Interviewer: The target is an SCP-2 sterol transfer family protein from Actinocorallia: MDDAPAESPFSQRVISLTRSWPHLRVERADCGVGVALTVDGGQVAHLHDDDAELLVGRASVDRIRPALECAGRIIPDGPAIRVRLEGESDVKLLLTLLSVAIKARRTEEGNGPWCRVARHRLAVP

The starting design is a 64-residue minibinder: DEEEEDDDDEILDIMIEKLAKLLKFLAKPRKKKKSKRTSKTYRRYMEILMSKLQDLFTKLILRN

Computed backbone of the complex, before any changes:
């Protein structure tokens, strides 16, 4: 029995729209849950049902944090940001943020677990 | 004498600036919830703005 029933329509749309992006691959998330978008062997996005997390780097998060908190749609969390995918505008916002994450990949962070699922696994006794 | 990531850092800086502007714009309409016609026009404008920004960012990341 497949585990495909957990797919959000908007997460599926993100996957579909990004399949044409050069250098971007769709893989299973290395945290074990959901789908990842990968650039040059590094996962920069995890899609957990209708919740998306993007690895943009702590420096970039700090630079955009005031605007993120002002909008209330995007939650910063360490080197990552989270976006809830509830509509087409959220999908477009996520794609814009994904472009930032891809460009920001050249920073030096990202050595440890960064998504909520992976970090929770490290905390499990 | 330094073939470093100047351009990438500058591009990232521009992207963050544009993103911050978009996010502040998204925050503004919390108080306007009355007009149905204004909501439709606002939604269409938001879609156009998001598409233009997405197109710009895609071009910036597709540079080799």
């Amino acid at each position: 029995m497949d585990d495909a029933p957990a797919e959000s329509p908007f997460s599926q749309r993100v996957i579909s729209l990004t399949r044409s992006w050069p250098h971007l691959r769709v893989e299973r998330a290395d945290c074990g849950v959901g789908v990842a978008l990968t650039v040059d062997g590094g996962q920069v996005a995890h899609l957990h049902d209708d919740d998306a997390e993007l690895l943009v780097g702590r420096a970039s998060v700090d630079r955009i944090r005031p605007a993120l908190e002002c909008a209330g749609r995007i939650i910063p969390d360490g080197p990552a940001i989270r976006v809830r995918l509830e509509g087409e505008s959220d999908v477009k916002l996520l794609l814009t943020l994904l472009s930032v994450a891809i460009k920001a990949r050249r920073t030096e962070e990202g050595n440890g677990p960064w998504c909520r699922v992976a970090r929770h696994r490290l905390a499990v006794p | 004498d330094e073939e470093e990531e100047d351009d990438d850092d500058e591009i990232l800086d521009i992207m963050i600036e544009k993103l911050a502007k978009l996010l502040k714009f998204l925050a503004k309409p919390r108080k306007k919830k009355k007009s149905k016609r204004t909501s439709k026009t606002y939604r269409r404008y938001m879609e156009i703005l998001m598409s233009k920004l997405q197109d710009l960012f895609t071009k910036l990341i597709l540079r080799n």

How does it sit?

Designer: Its first and third helices lie against a mostly helical surface. On the first, Leu12, Met15, Ile16, Leu19 and Leu23 cover a largely nonpolar strip that includes target Ile64, Leu68, Val100 and Ala104, while Asp8 and Asp13 form salt bridges. On the third, Phe57 rests on target Thr96, Ser99 and Val100. All structures and binding effects here are computed, not measured.

Interviewer: What happens with A27I, L60W and L62V?

Designer: Binder Ala27 sits against target Cys70 and Ala71, Leu60 grazes target Lys103, and Leu62 meets target Pro22. The mutant is predicted to impair binding, so the starting design stays. No reliable pose emerges; crowding at position 27 is possible, but the substitutions cannot be separated.

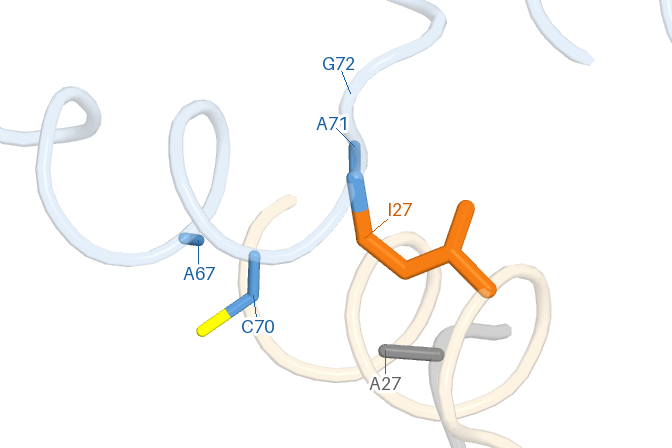
A27I beside target Cys70 and Ala71, with the old side chain gray, the new one orange and target residues blue. Here and below, any dashes link polar atoms that lie close in one sampled model; the text counts only contacts that most of the models share.

Interviewer: And M50E, T58K and I61A?

Designer: Binder Met50 touches target Lys92 and Leu93, Thr58 brushes target Trp21 and Ser99, and Ile61 contacts that pair plus Ile102. These substitutions are predicted to improve binding, and the mutant becomes the running best. Glu50 has no stable partner, but Lys58 lies against target Trp21 and makes a backbone hydrogen bond with Ser99. Ala61 retains target Ser99 and Ile102, and its small size may let the helix settle closer.

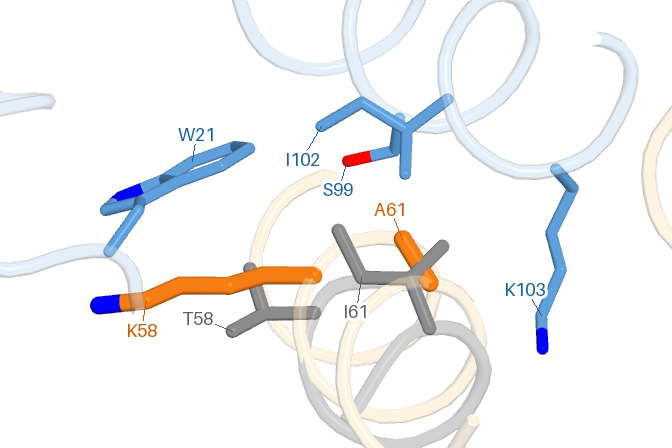
I61A and T58K with target Trp21, Ser99, Ile102 and Lys103.

Interviewer: What about L62Y alone?

Designer: Binder Leu62 now touches target Trp21 and Pro22. Tyrosine is predicted to boost binding and is carried forward. It keeps both contacts, reaches target Ile102 and hydrogen-bonds to the Pro22 backbone. A ring with a polar tip probably suits this patch, where nonpolar side chains lie beside an accessible backbone.

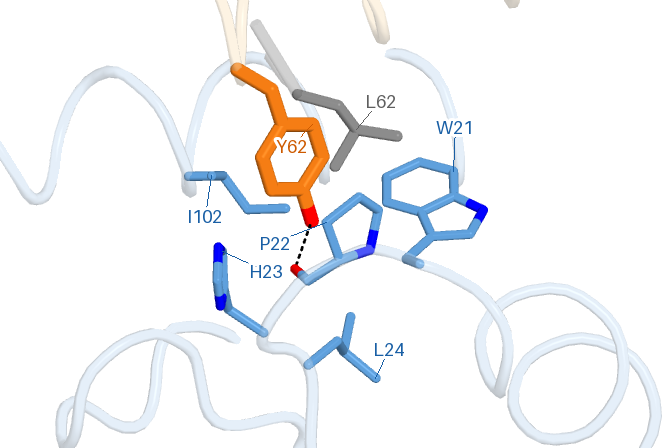
L62Y with target Trp21, Pro22 and Ile102.

Interviewer: How do L23I, E47P and R63M fare?

Designer: Binder Leu23 nestles against target Ala67, Leu68 and Ile74, Glu47 has no lasting contact, and binder Arg63 makes a backbone hydrogen bond with target Lys103. Predicted binding is essentially unchanged, so the running best stands. Ile23 and Met63 preserve those interactions and Pro47 stays off the target, which may explain the tolerance.

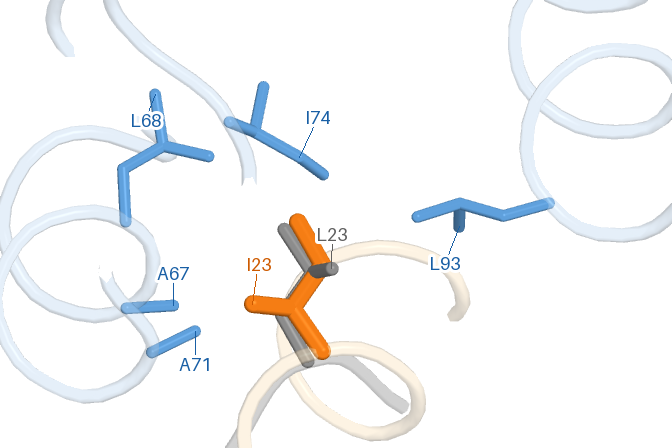
L23I among target Ala67, Leu68 and Ile74.

Interviewer: And T38D?

Designer: Thr38, on the binder's second helix, has no regular partner on the target. The substitution is predicted to leave binding about the same and is not kept. Aspartate finds no partner either, probably being too distant.

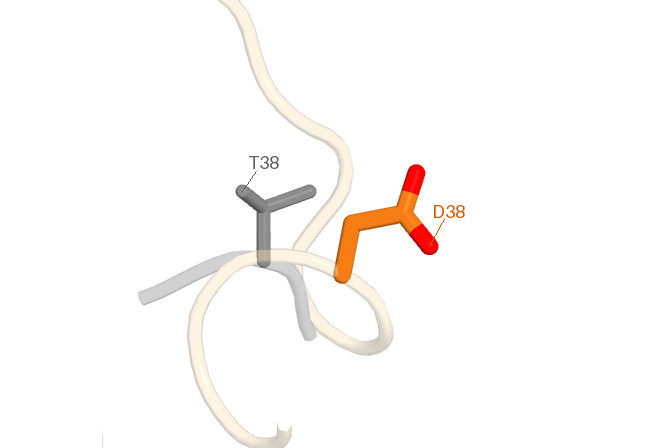
T38D, with no target residue near enough to draw.

Interviewer: What does A61E do?

Designer: Binder Ala61 lies against target Ser99 and Ile102, with a backbone hydrogen bond to Lys103. Glutamate is predicted to diminish binding sharply, so alanine stays. The mutant cannot be placed with confidence. This snug site probably has trouble accommodating a longer, charged side chain.

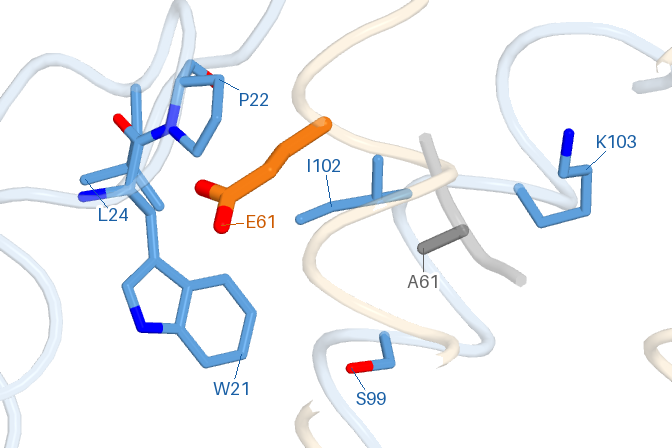
A61E laid onto the earlier design's pose, near target Ser99, Ile102 and Lys103.

Interviewer: What about M15L, L19I and A61I?

Designer: Binder Met15 touches target Ser99, Val100 and Lys103, Leu19 meets target Ile64 and Leu97, and Ala61 sits as before. Together the substitutions are predicted to impair binding severely and are dropped. There is no dependable pose to inspect. All three positions remain nonpolar, so altered branching and bulk are the likely trouble.

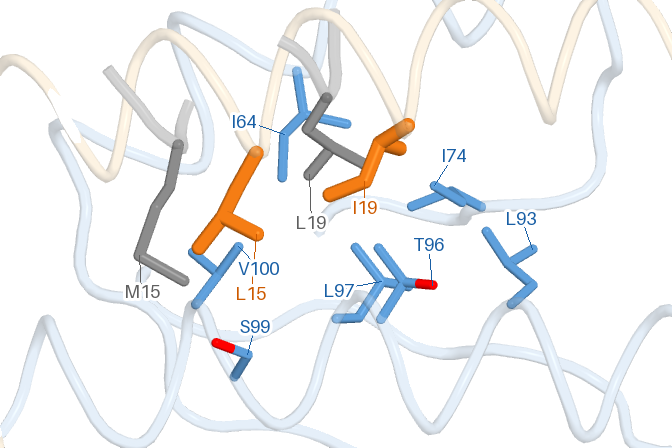
L19I and M15L with target Ile64, Leu97, Ser99 and Val100.

Interviewer: And D13S, K58R and R63K?

Designer: Binder Asp13 forms a salt bridge with target Arg63, Lys58 engages target Trp21 and Ser99, and the binder's own Arg63 bonds to target Lys103. Binding is predicted to hold steady, and the running best is retained. Ser13 replaces the salt bridge with a hydrogen bond, perhaps compensating, while the other two keep their contacts.

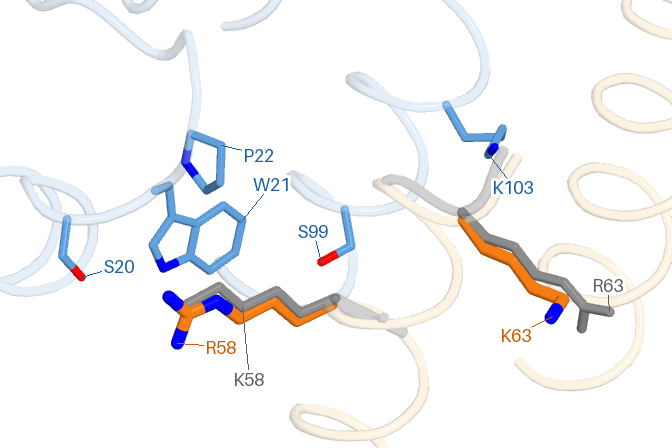
K58R and R63K with target Trp21, Ser99 and Lys103.

Interviewer: How do L12V, K24V and Q54M compare?

Designer: Binder Leu12 covers target Lys103, Ala104 and Thr107, Lys24 touches target Ala67, and Gln54 meets target Lys92 and Leu95. This mutant is predicted to diminish binding greatly and is set aside. Its placement is uncertain. Val12 may fall short of leucine's partners, though the other substitutions could contribute.

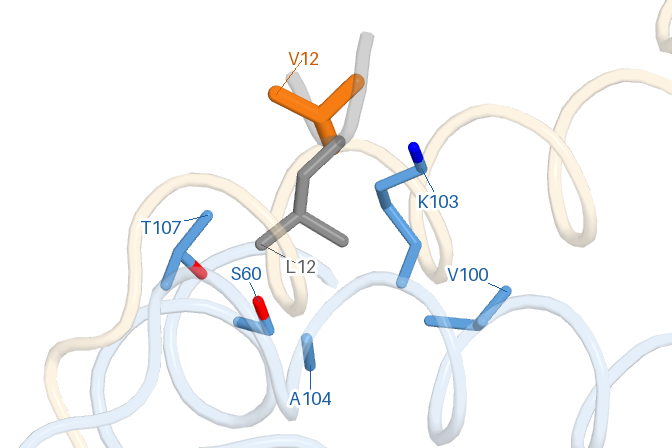
L12V laid onto the earlier design's pose, near target Lys103, Ala104 and Thr107.

Interviewer: What comes of P29L, L49I and S51N?

Designer: None of these binder residues touches the target consistently in the running best. The combination is predicted to improve binding, and all three are adopted. Leu29 and Ile49 remain off the interface, and Asn51 only skims target Lys92. Elsewhere, binder Leu23 gains target Ala71 and Glu50 hydrogen-bonds to target Ser89, while Gln54 loses target Lys92. The benefit may be indirect, since removing a proline can steady a helix.

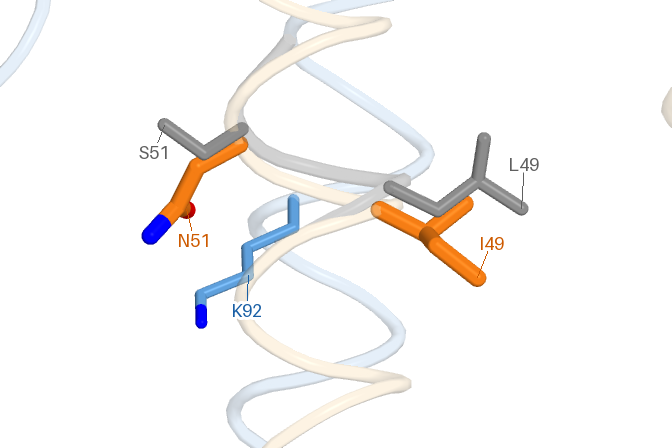
S51N and L49I with target Lys92.

Interviewer: And L12G?

Designer: Binder Leu12 rests on target Lys103 and Ala104. Glycine is predicted to impair binding heavily, so leucine remains. No convincing pose results. Losing the side chain probably removes nonpolar contact and loosens the helix.

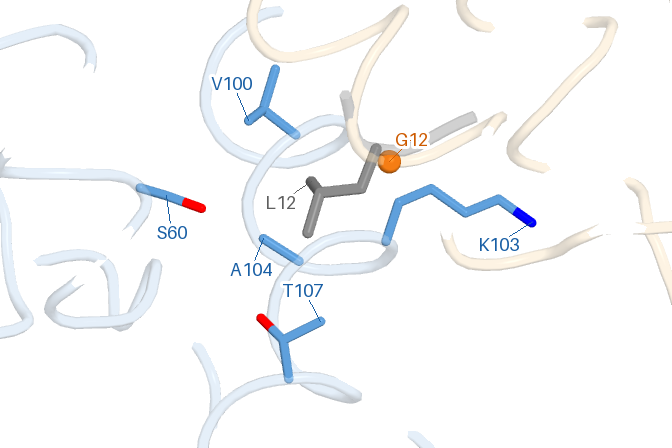
L12G near target Val100, Lys103 and Ala104.

Interviewer: What about D8S, L53Q and F57T?

Designer: Binder Asp8 forms salt bridges with target Lys103 and Arg106, Leu53 grazes target Thr96, and Phe57 covers target Thr96 and Val100. The set is predicted to diminish binding steeply and is discarded. Ser8 loses both bridges, Gln53 still hardly reaches target Thr96, and Thr57 trades target Val100 for Ser99. Lost charge pairing and the missing ring could both matter.

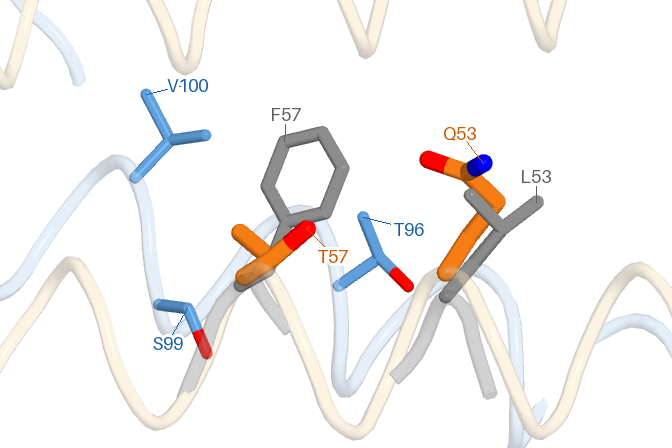
F57T and L53Q with target Thr96, Ser99 and Val100.

Interviewer: How does K18L fare?

Designer: Binder Lys18 makes no persistent target contact. Leucine is predicted to impair binding strongly, so lysine stays. Leu18 has no partner either. Other contacts shift: binder Ile11 and Lys24 lose theirs and Glu50 loses its hydrogen bond, while Asp13 and Phe57 gain packing. That does not clearly explain so large an effect.

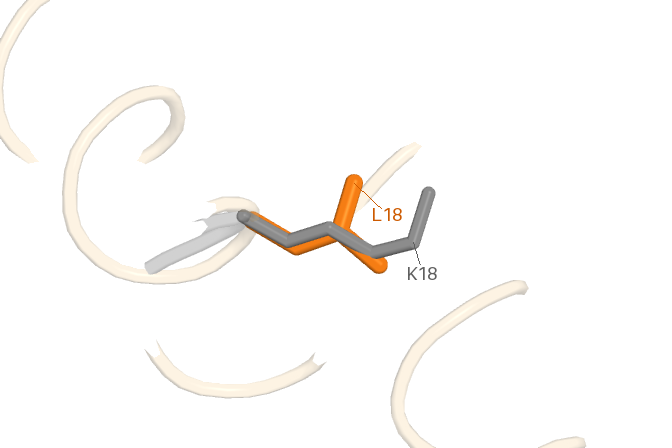
K18L, with no target residue close enough to show.

Interviewer: And D13L, A27S and R63A?

Designer: Binder Asp13 pairs with target Arg63, Ala27 touches target Cys70, and binder Arg63 brushes target Lys103. These substitutions are predicted to diminish binding drastically and are not kept. The pose is unresolved. Leucine cannot supply the polar interaction that aspartate or serine offers at position 13, but that is only one possible cause.

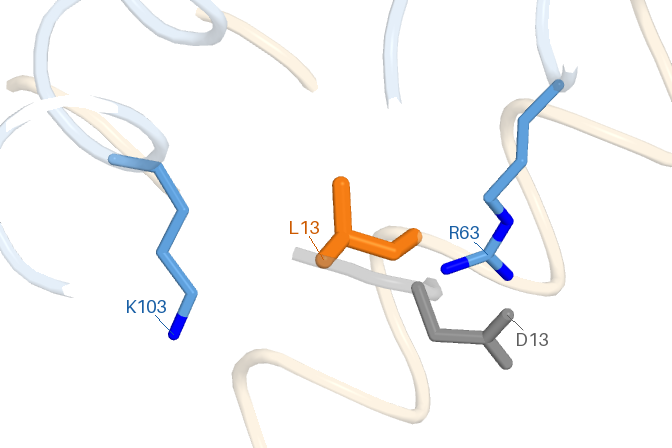
D13L with target Arg63 and Lys103.

Interviewer: What does L12F do?

Designer: Binder Leu12 again starts against target Lys103 and Ala104. Phenylalanine is predicted to impair binding, leaving the running best in place. The ring adds target Ser60 and Val100, but binder Ala61 loses its backbone hydrogen bond to target Lys103. Extra bulk on one helix may disturb the seating of the other.

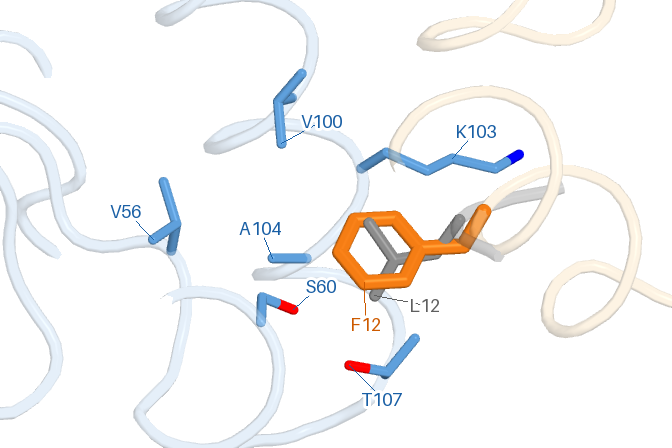
L12F among target Ser60, Val100, Lys103 and Ala104.

Interviewer: What about Q54Y, F57Q and Y62I?

Designer: Binder Gln54 touches target Leu95, Phe57 covers target Thr96 and Val100, and Tyr62 engages target Trp21, Pro22 and Ile102. The mutant is predicted to diminish binding and is dropped. Tyr54 finds no firm contact, Gln57 shifts to target Ser99, and Ile62 meets target Trp21 and Ser99 without tyrosine's hydrogen bond. Removing two well-placed rings is a plausible cause.

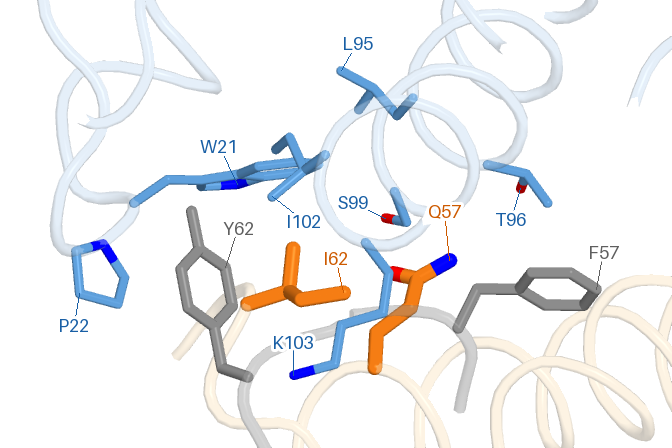
Y62I and F57Q with target Trp21, Pro22, Thr96 and Ser99.

Interviewer: And I16Y, E50T and F57S?

Designer: Binder Ile16 lies against target Ser60, Arg63 and Ile64, Glu50 engages target Ser89 and Lys92, and Phe57 sits as before. The trio is predicted to impair binding greatly, so the running best holds. Tyr16 adds a hydrogen bond to target Ser60 and reaches Val100, but Thr50 loses target Ser89 and Ser57 leaves target Val100 for other neighbors. The new contacts probably cannot replace the original fit.

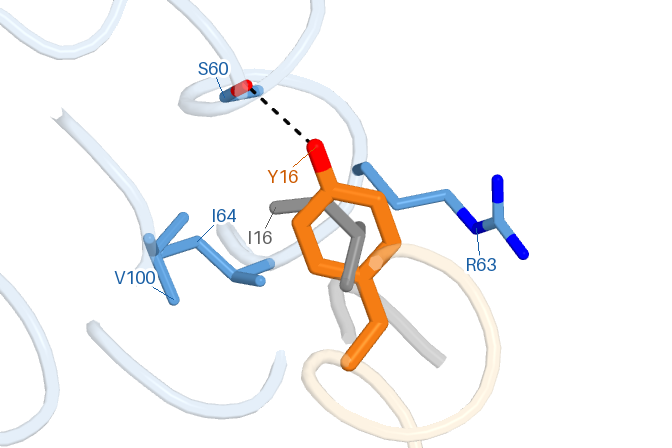
I16Y with target Ser60, Arg63, Ile64 and Val100.

Interviewer: How do E10I, L53T and R63S compare?

Designer: Binder Glu10 has no stable contact, Leu53 skims target Thr96, and binder Arg63 just reaches target Lys103. This mutant is predicted to boost binding and becomes the running best. Ile10 stays off the target, Thr53 settles against target Thr96, and Ser63 makes a backbone hydrogen bond with target Lys103. The smaller side chains may seat more easily, though none can be credited alone.

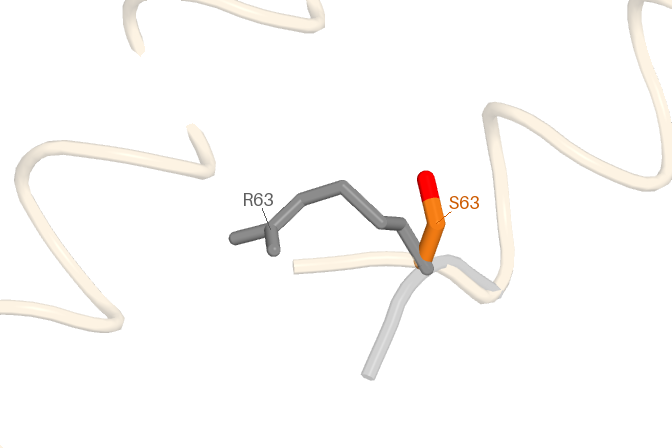
R63S, with no target residue near enough to draw.

Interviewer: What happens with D9E, R30Q and F57I?

Designer: Binder Asp9 grazes target Thr107, Arg30 lies against the similarly charged target Arg73, and Phe57 covers target Thr96 and Val100. The substitutions are predicted to diminish binding and are not adopted. Glu9 meets target Thr107 more fully, Gln30 only brushes target Ala71 and Arg73, and Ile57 loses target Val100. Lost packing may outweigh any relief of charge repulsion.

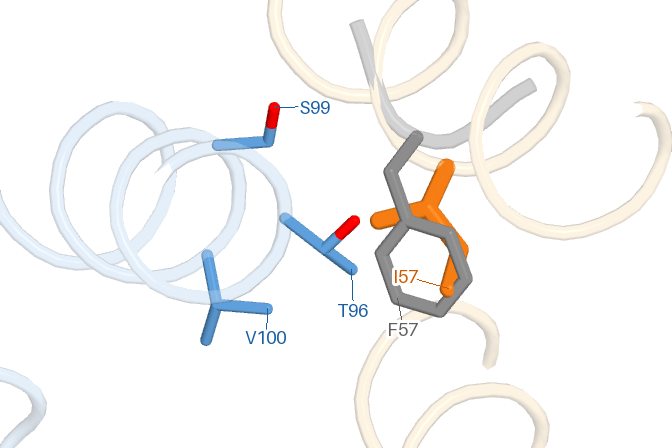
F57I with target Thr96, Ser99 and Val100.

Interviewer: Which design comes out best overall?

Designer: The one carrying E10I, P29L, L49I, M50E, S51N, L53T, T58K, I61A, L62Y and R63S. Together these are predicted to improve binding greatly over the start, with a confidently modelled interface. Its sequence is: DEEEEDDDDIILDIMIEKLAKLLKFLAKLRKKKKSKRTSKTYRRYMEIIENKTQDLFKKLAYSN

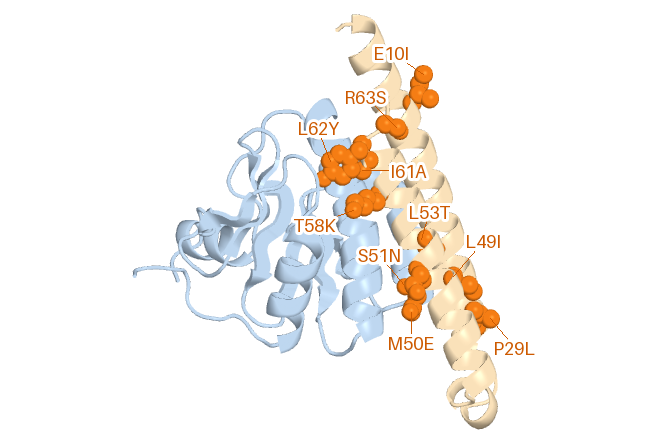
The whole final complex, with the target pale blue, the binder pale orange and side chains that differ from the start as orange spheres.

Interviewer: So what does this target want from a binder?

Designer: On the binder's first helix, the predictions favor a nonpolar ridge of Leu12, Met15, Ile16, Leu19 and Leu23. Size matters at position 12, where leucine outperforms both glycine and phenylalanine. Acidic residues flank the ridge, with Asp8 facing target Lys103, and Asp13 and Glu17 facing target Arg63, although serine appears tolerable at 13.

On the third helix, they favor Phe57 over target Thr96 and Val100, a long basic side chain at 58 against target Trp21, a small Ala61, and Tyr62 bonding to the backbone of target Pro22. Tyrosine's benefit is seen in isolation, whereas the case for positions 57 and 58 rests on combined substitutions.

They argue against glutamate at binder position 61 and leucine at 18, even though Lys18 lies off the interface. Every mutant that replaces Phe57 or Ala27 is also predicted to impair binding, always alongside other substitutions, so both are safer kept.